The target was a YraN family protein from a Bacteroidota bacterium, possibly a single domain of it: MGPYGEALAAAYLRTQGYRLLFQNWRSGPHEIDLIAWHQGELAFIEVRTVSAHAPSPPETSIGPSKQAALHRAIQHFLQENPAYSALPARIDIVAIRLTHPPEVVLLPDAFR

The starting binder was a nanobody, numbered sequentially here rather than by an antibody scheme: EVQLVESGGGLVQAGGSLRLSCVASGILDEDYLFAWYRQPPGNERDWVATIEEGITSYADSVKGRFTVSRDNAKNTLYLQMNSLEPEDTATYYCWDPQRRIWGQGTLVTVSS

The predicted pose of the binder on its target:
């Protein structure tokens, strides 16, 4: 579901005042779904999708292994794009339940 | 092609003021994202301030002394720097993080 879920998240985030900088950034084993500027911070965004049959609201929790992988990807991104390394930064989660219309939950500053 | 050109740098005594300008060539919307950075001699570029849709944010080291503003009719960004200190000595850059474009920089030297 990656490209569809990411497109939904991108559209939703634009309605929330996010200015998207990178979409689907990849380098080697590293992936970051969305990177945006919002409210004075650089937001690294993980997108999660669940089926329409999943409970409402969609869960935003991320396990320790995924958190560590995302932190490594962010460090790699900043090494490759050093201009962004001095900016204040956070991690956001966008959880999408694939109903019609989609149910979207945004959790800013979800973890460090 | 968008280009950014900074001006207004120079030599100033501690306690003084300067106003830097960044002229953007091309048509820019009011919600266009810009940032000011500075690079002290022998150091990496540090974030100074960001402006998006009239929302501003500042690094702690410049809060209360520096003000960023924009004049959309002139496609120009300003950095008003008051109460300058020798530690503010740096080349100041205007940056468009979305288009990934830097200006050439303008040197500010603050003497004691």
């Amino acid at each position: 579901m990656g490209p569809y879920g990411e497109a939904l998240a991108a559209a939703y985030l634009r309605t929330q005042g996010y200015r998207l900088l990178f979409q689907n950034w990849r380098s080697g084993p590293h992936e970051i779904d969305l990177i945006a500027w919002h409210q004075g911070e650089l937001a690294f965004i993980e997108v999660r999708t669940v089926s329409a049959h999943a409970p409402s609201p969609p869960e935003t929790s991320i396990g320790p292994s995924k958190q560590a992988a995302l932190h490594r990807a962010i460090q790699h991104f900043l090494q490759e794009n050093p201009a962004y390394s001095a900016l204040p930064a956070r991690i956001d989660i966008v959880a999408i339940r694939l109903t019609h219309p989609p149910e979207v939950v945004l959790l800013p500053d979800a973890f460090r | 092609e968008v280009q950014l050109v900074e001006s207004g740098g120079g030599l100033v005594q501690a306690g003084g003021s300067l106003r830097l300008s960044c002229v953007a060539s091309g048509i820019l919307d009011e919600d266009y994202l810009f940032a000011w950075y500075r690079q002290p001699p022998g150091n990496e570029r540090d974030w100074v301030a960001t402006i998006e849709e009239g929302i501003t944010s500042y690094a702690d080291s410049v809060k209360g002394r520096f003000t960023v503003s924009r004049d959309n009719a002139k496609n120009t960004l300003y950095l008003q720097m008051n109460s300058l200190e020798p530690e503010d000595t740096a080349t100041y850059y205007c940056w468009d993080p979305q288009r990934r474009i830097w200006g050439q920089g303008t040197l500010v030297t603050v003497s004691s």

The site comprised the target's strand residues R19 to F22 and W37, helical A83 and Y84, and neighbouring loops carrying G17, Q39, G40 and A86 to P88. At the start, the binder's D31, E52 and E53 formed salt bridges with R19, while its L33 and T50 lay against W37. CDR3 reached from R19 to Y84, and framework residues Y37, W47 and W102 covered A83, L87 and P88. All structures and effects on binding described here were computed, not measured.

P97L, in CDR3, strengthened predicted binding. The leucine kept proline's backbone hydrogen bond to the target's Y84. Elsewhere, the binder's Y37 settled against A83 and its E52 gained a hydrogen bond to the target's W37. Removing the proline ring may have let the loop seat itself better. This variant became the current lead.

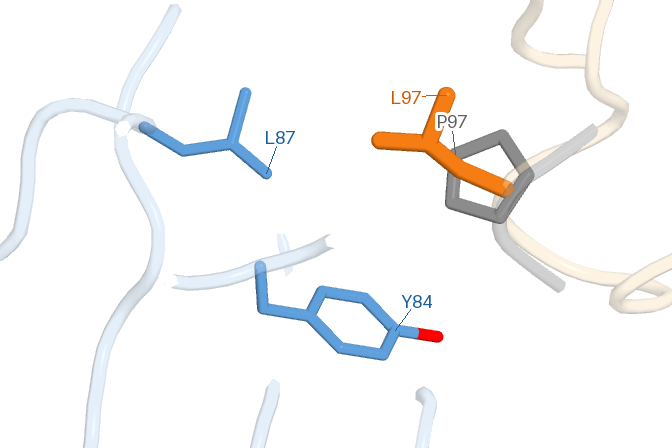
P97L beside the target's Y84 and L87, with the old side chain in gray, the new one in orange and target residues in blue. In every panel, a dashed line is a polar contact in that particular model; the text counts only contacts that most of the models share.

W95Y, also in CDR3, made predicted binding much stronger and was carried forward. Tyrosine rested on the target's A83 and Y84 as tryptophan had, but added a hydrogen bond to Y84. An aromatic ring with a polar tip seemed to suit this patch, enough to outweigh the loss of the binder's W47 contact with P88 and its R100 hydrogen bond to the L21 backbone.

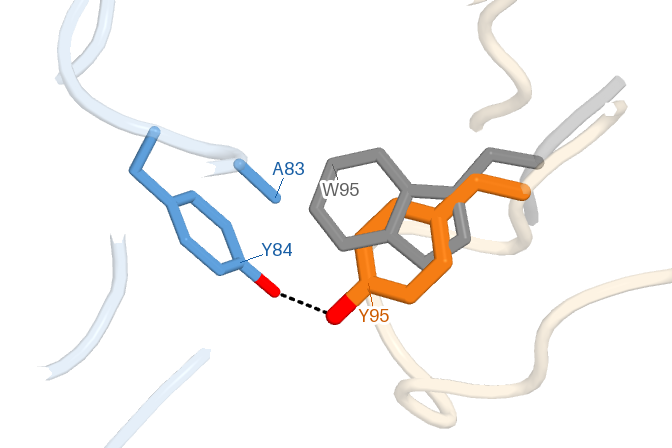
W95Y with the target's A83 and Y84.

With Y95L/L97S, predicted binding was far weaker. Both original residues had touched and hydrogen-bonded to the target's Y84, and without them the binder could not be placed reliably. Losing an aromatic ring and a hydrophobic neighbour together probably left too little to cover the helix, though their shares could not be separated.

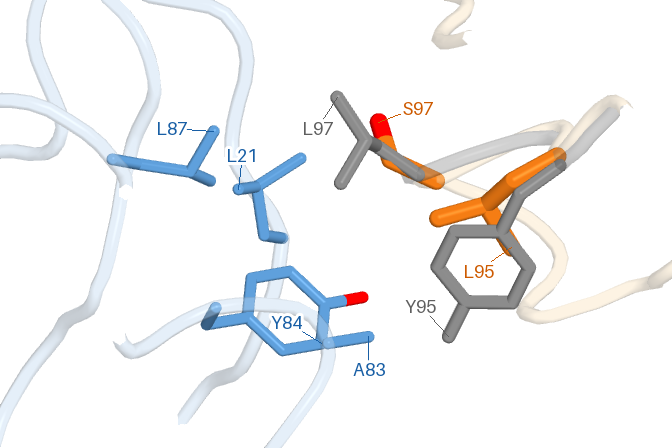
Y95L/L97S laid onto the earlier design's pose, with the target's L21, A83, Y84 and L87.

D31T, in CDR1, left predicted binding essentially unchanged. In the current lead, aspartate held the target's R19 through a backbone hydrogen bond, with the starting salt bridge no longer evident. Threonine also hydrogen-bonded to R19, apparently an even trade in this setting, and D31 stayed.

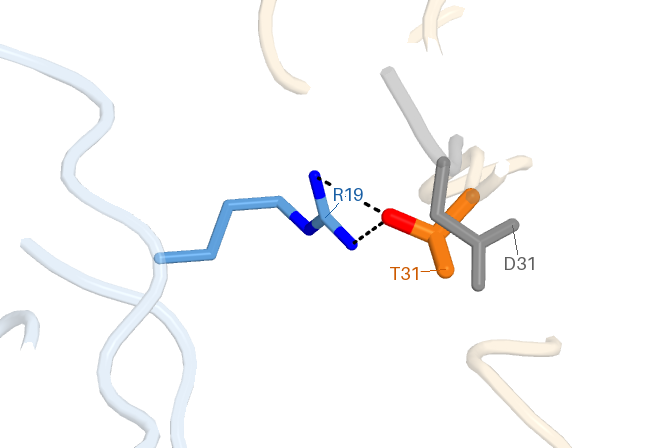
D31T next to the target's R19.

Y32F made no appreciable difference to predicted binding and was not kept. Either ring at this CDR1 position only grazed the target's R19, so the hydroxyl presumably had little to do at the interface.

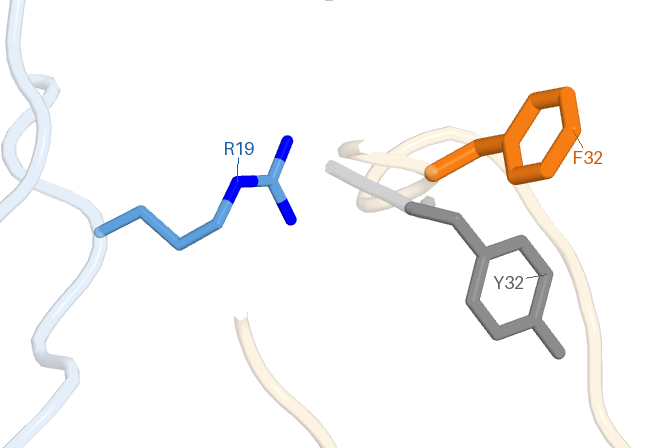
Y32F and the target's R19.

The CDR2 pair E53R/S57T gave stronger predicted binding and became the current lead. Position 53 exchanged its salt bridge with the target's R19 for a hydrogen bond to the G17 backbone, despite bringing a positive charge close to R19. T57 met the target's G40, whereas serine had lacked a lasting contact. The binder's W47 also recovered P88, although Y95 no longer lay against Y84. Arginine's reach and threonine's extra methyl group could each have helped, but neither was tested alone.

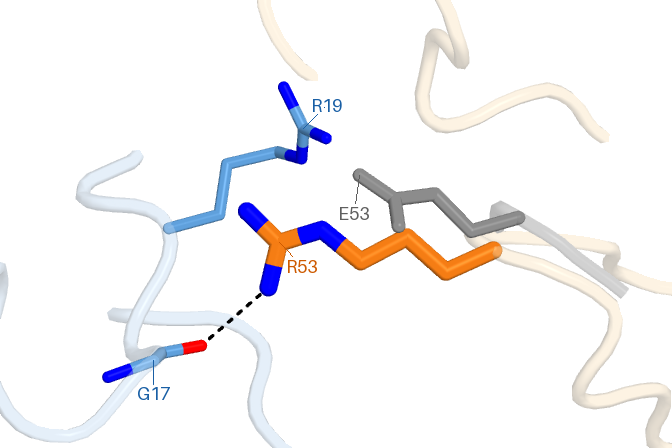
E53R with the target's G17 and R19.

Predicted binding held about level with Q98E, in CDR3. Glutamine had hydrogen-bonded to the target's R19 and the backbone of L20. Glutamate formed a salt bridge with R19 instead, while still resting on R19 and L21. The charge pair may simply have paid for the lost hydrogen bonds, and Q98 remained.

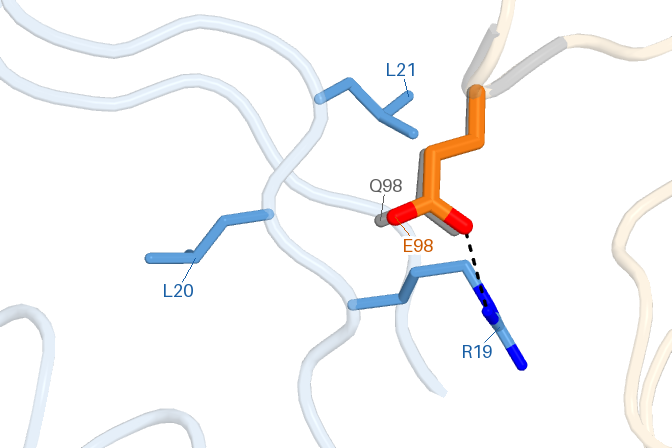
Q98E among the target's R19, L20 and L21.

L33V, in CDR1, was also neutral for predicted binding and was set aside. Leucine had spanned the target's R19, L21 and W37, and the shorter valine no longer reached L21. Other contacts shifted in both directions: for example, the binder's Y95 returned to Y84, while R53 lost G17 and Q98 lost its hydrogen bond to R19. These changes seemingly cancelled out.

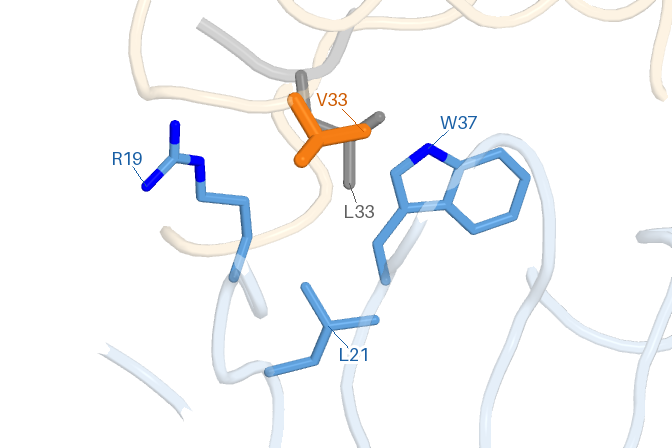
L33V with the target's R19, L21 and W37.

Reversing a CDR3 charge with R100E had no clear effect on predicted binding. Both side chains leaned on the target's F22, suggesting that their nonpolar stems mattered more there than their charged ends. The current lead kept R100.

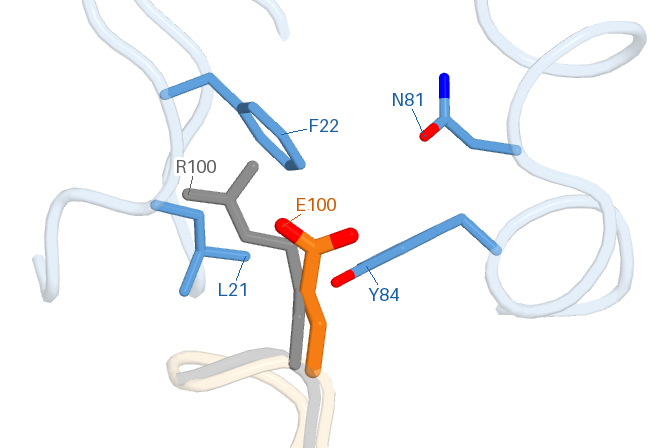
R100E near the target's L21, F22, N81 and Y84.

T50I/E52N, in CDR2, weakened predicted binding sharply. Isoleucine kept threonine's contact with the target's W37 and extended to L87. Glutamate had lain along R19 and W37 and formed a salt bridge with R19, but the shorter, neutral asparagine scarcely reached either. The binder's R53 and I55 also let go of G17 and Q39, respectively. The missing salt bridge was a plausible cause, although this pair alone could not establish that.

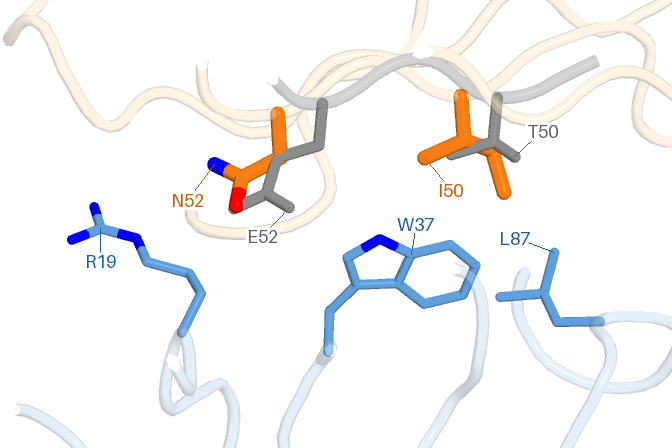
T50I/E52N with the target's R19, W37 and L87.

D31T, tried again now that the current lead carried R53 and T57, gave weaker predicted binding. The backbone hydrogen bond to the target's R19 survived, but the binder's R53 lost its bond to G17. Perhaps the aspartate's charge had become more useful with R53 close to R19 and E53 gone. A replacement tolerated in one background was thus not tolerated in another.

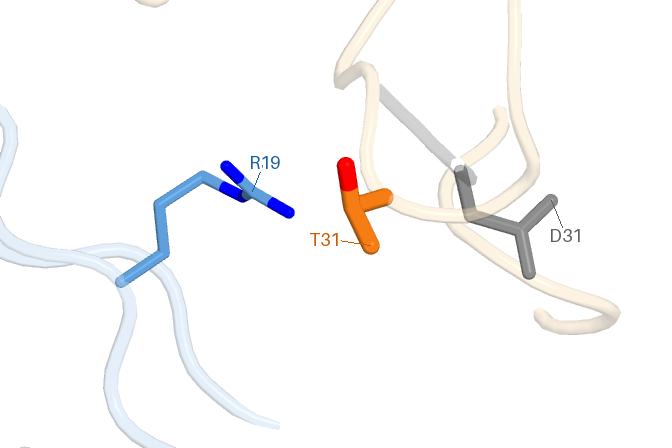
D31T and the target's R19.

L33I/R100E produced much weaker predicted binding. Isoleucine touched the target's R19 and W37 but not L21, and E100 stayed on F22. The binder's E52 no longer lay along R19, and R53 and T57 lost G17 and G40. Since R100E alone had been neutral, suspicion fell on isoleucine or on the combination. Valine had lost L21 and most of the same contacts without penalty, so the contacts did not fully explain the drop.

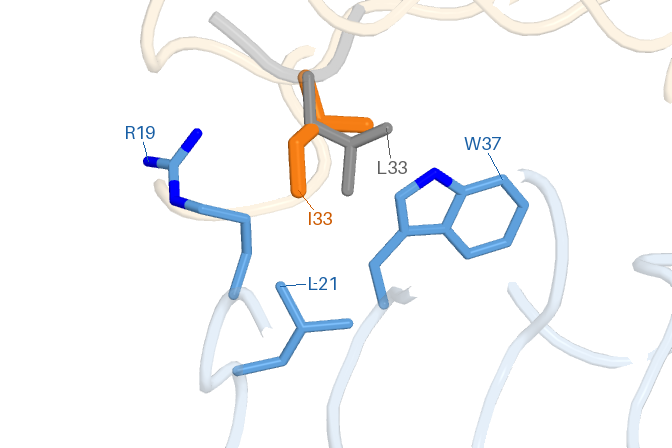
L33I with the target's R19, L21 and W37.

Predicted binding also fell steeply with L33H, and no reliable binding orientation emerged. Leucine had fitted among the target's L21, W37 and the aliphatic stem of R19. A rigid, polar imidazole was probably a poor match for that largely nonpolar surface.

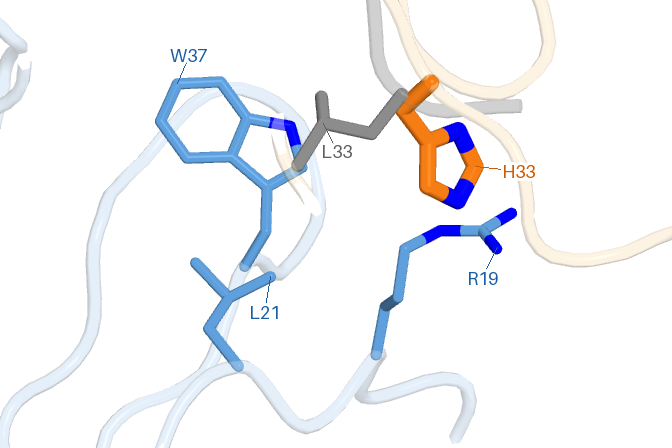
L33H laid onto the earlier design's pose, with the target's R19, L21 and W37.

T50I on its own weakened predicted binding. Isoleucine again added the target's L87 to its contact with W37, and new hydrogen bonds appeared elsewhere. However, the binder's E52 stopped lying against R19 and W37, and R53 lost G17, so the larger side chain may have displaced its CDR2 neighbours. The loss was smaller than with T50I/E52N, implying that E52N had added a cost of its own.

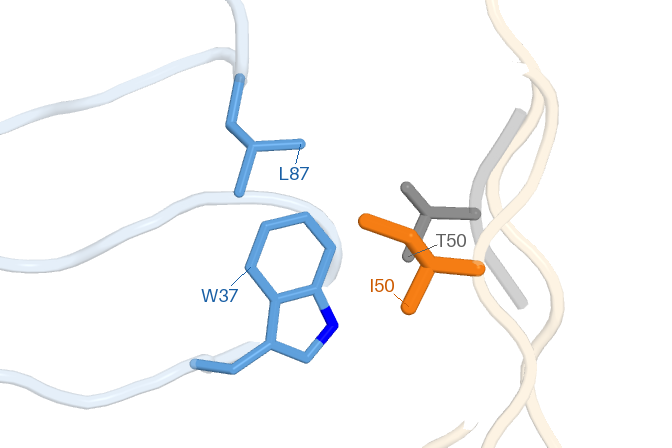
T50I with the target's W37 and L87.

F34L, in CDR1, yielded stronger predicted binding and joined the current lead. Neither phenylalanine nor leucine made a sustained contact with the target, yet the binder's T57 now touched P88 and Y95 lay against Y84 again. The effect was presumably indirect, perhaps through altered packing within the nanobody. Those contacts were not the whole explanation, as both had also appeared with the neutral L33V.

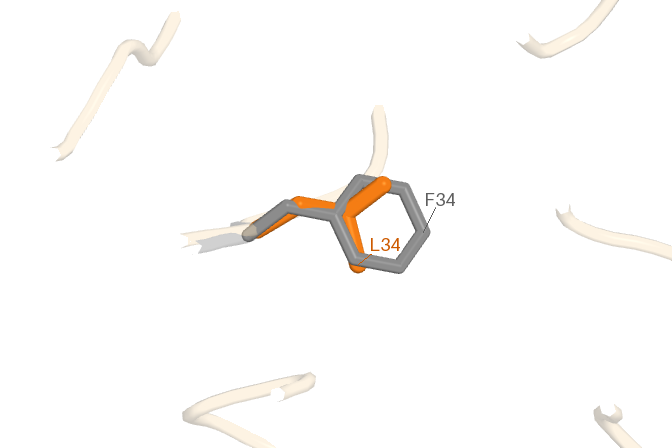
F34L, with no target residue close enough to be drawn.

Y95K made predicted binding far weaker. Tyrosine had covered the target's A83 and Y84 and hydrogen-bonded to Y84, whereas with lysine the complex could not be modelled with confidence. A flexible, charged chain probably could not stand in for the flat ring.

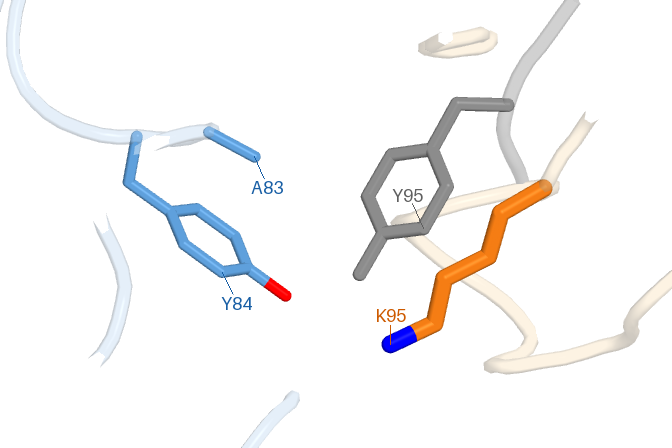
Y95K with the target's A83 and Y84.

Y95Q likewise caused a large drop in predicted binding. Although glutamine can form hydrogen bonds, it kept none of tyrosine's contacts with the target's A83 and Y84 and found no stable alternative. Polarity without an aromatic surface appeared insufficient here.

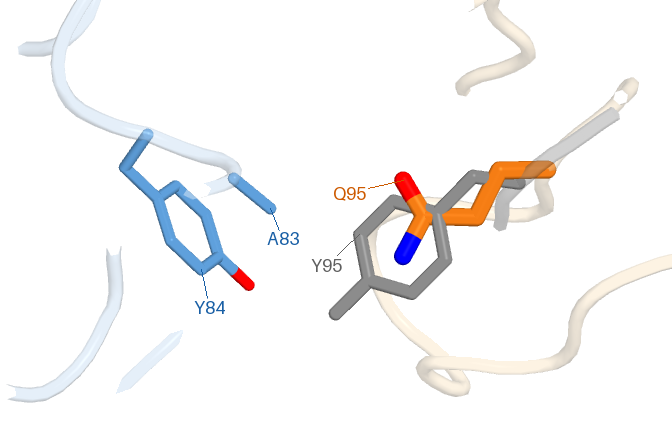
Y95Q beside the target's A83 and Y84.

The best design overall carried F34L/E53R/S57T/W95Y/P97L, with a confidently modelled interface and much stronger predicted binding than the starting nanobody: EVQLVESGGGLVQAGGSLRLSCVASGILDEDYLLAWYRQPPGNERDWVATIERGITTYADSVKGRFTVSRDNAKNTLYLQMNSLEPEDTATYYCYDLQRRIWGQGTLVTVSS

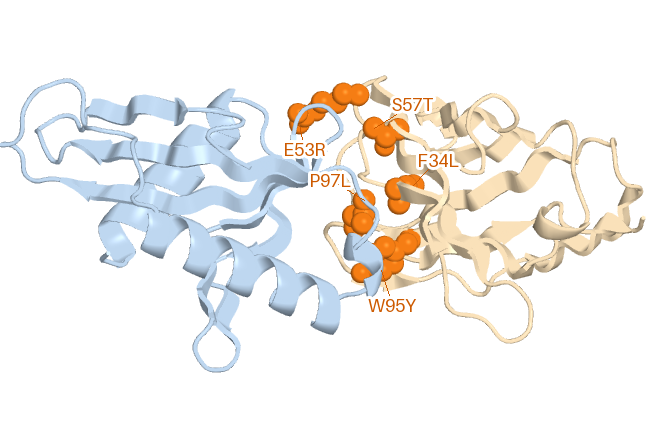
The whole final complex, with the target in pale blue, the binder in pale orange and side chains that differ from the start as orange spheres.

Taken together, the predictions favored an aromatic residue at binder position 95 against the target's A83 and Y84, preferably tyrosine with its hydrogen bond, and leucine over proline at 97. Around the target's R19 and W37, they favored acidic D31 and E52, a small threonine at 50, and leucine or valine at 33. R53 and T57 were favored as a pair, reaching the target's G17 and P88, as was leucine at 34, away from the interface. The binder's Y37, W47 and W102 supplied aromatic cover for A83 and the A86 to P88 loop, though they were never varied.

Positions 32, 98 and 100 each tolerated the single replacement tried. The predictions argued against lysine or glutamine at 95, histidine at 33, isoleucine at 50, threonine at 31 once R53 and T57 were present, and the pairs Y95L/L97S, L33I/R100E and T50I/E52N.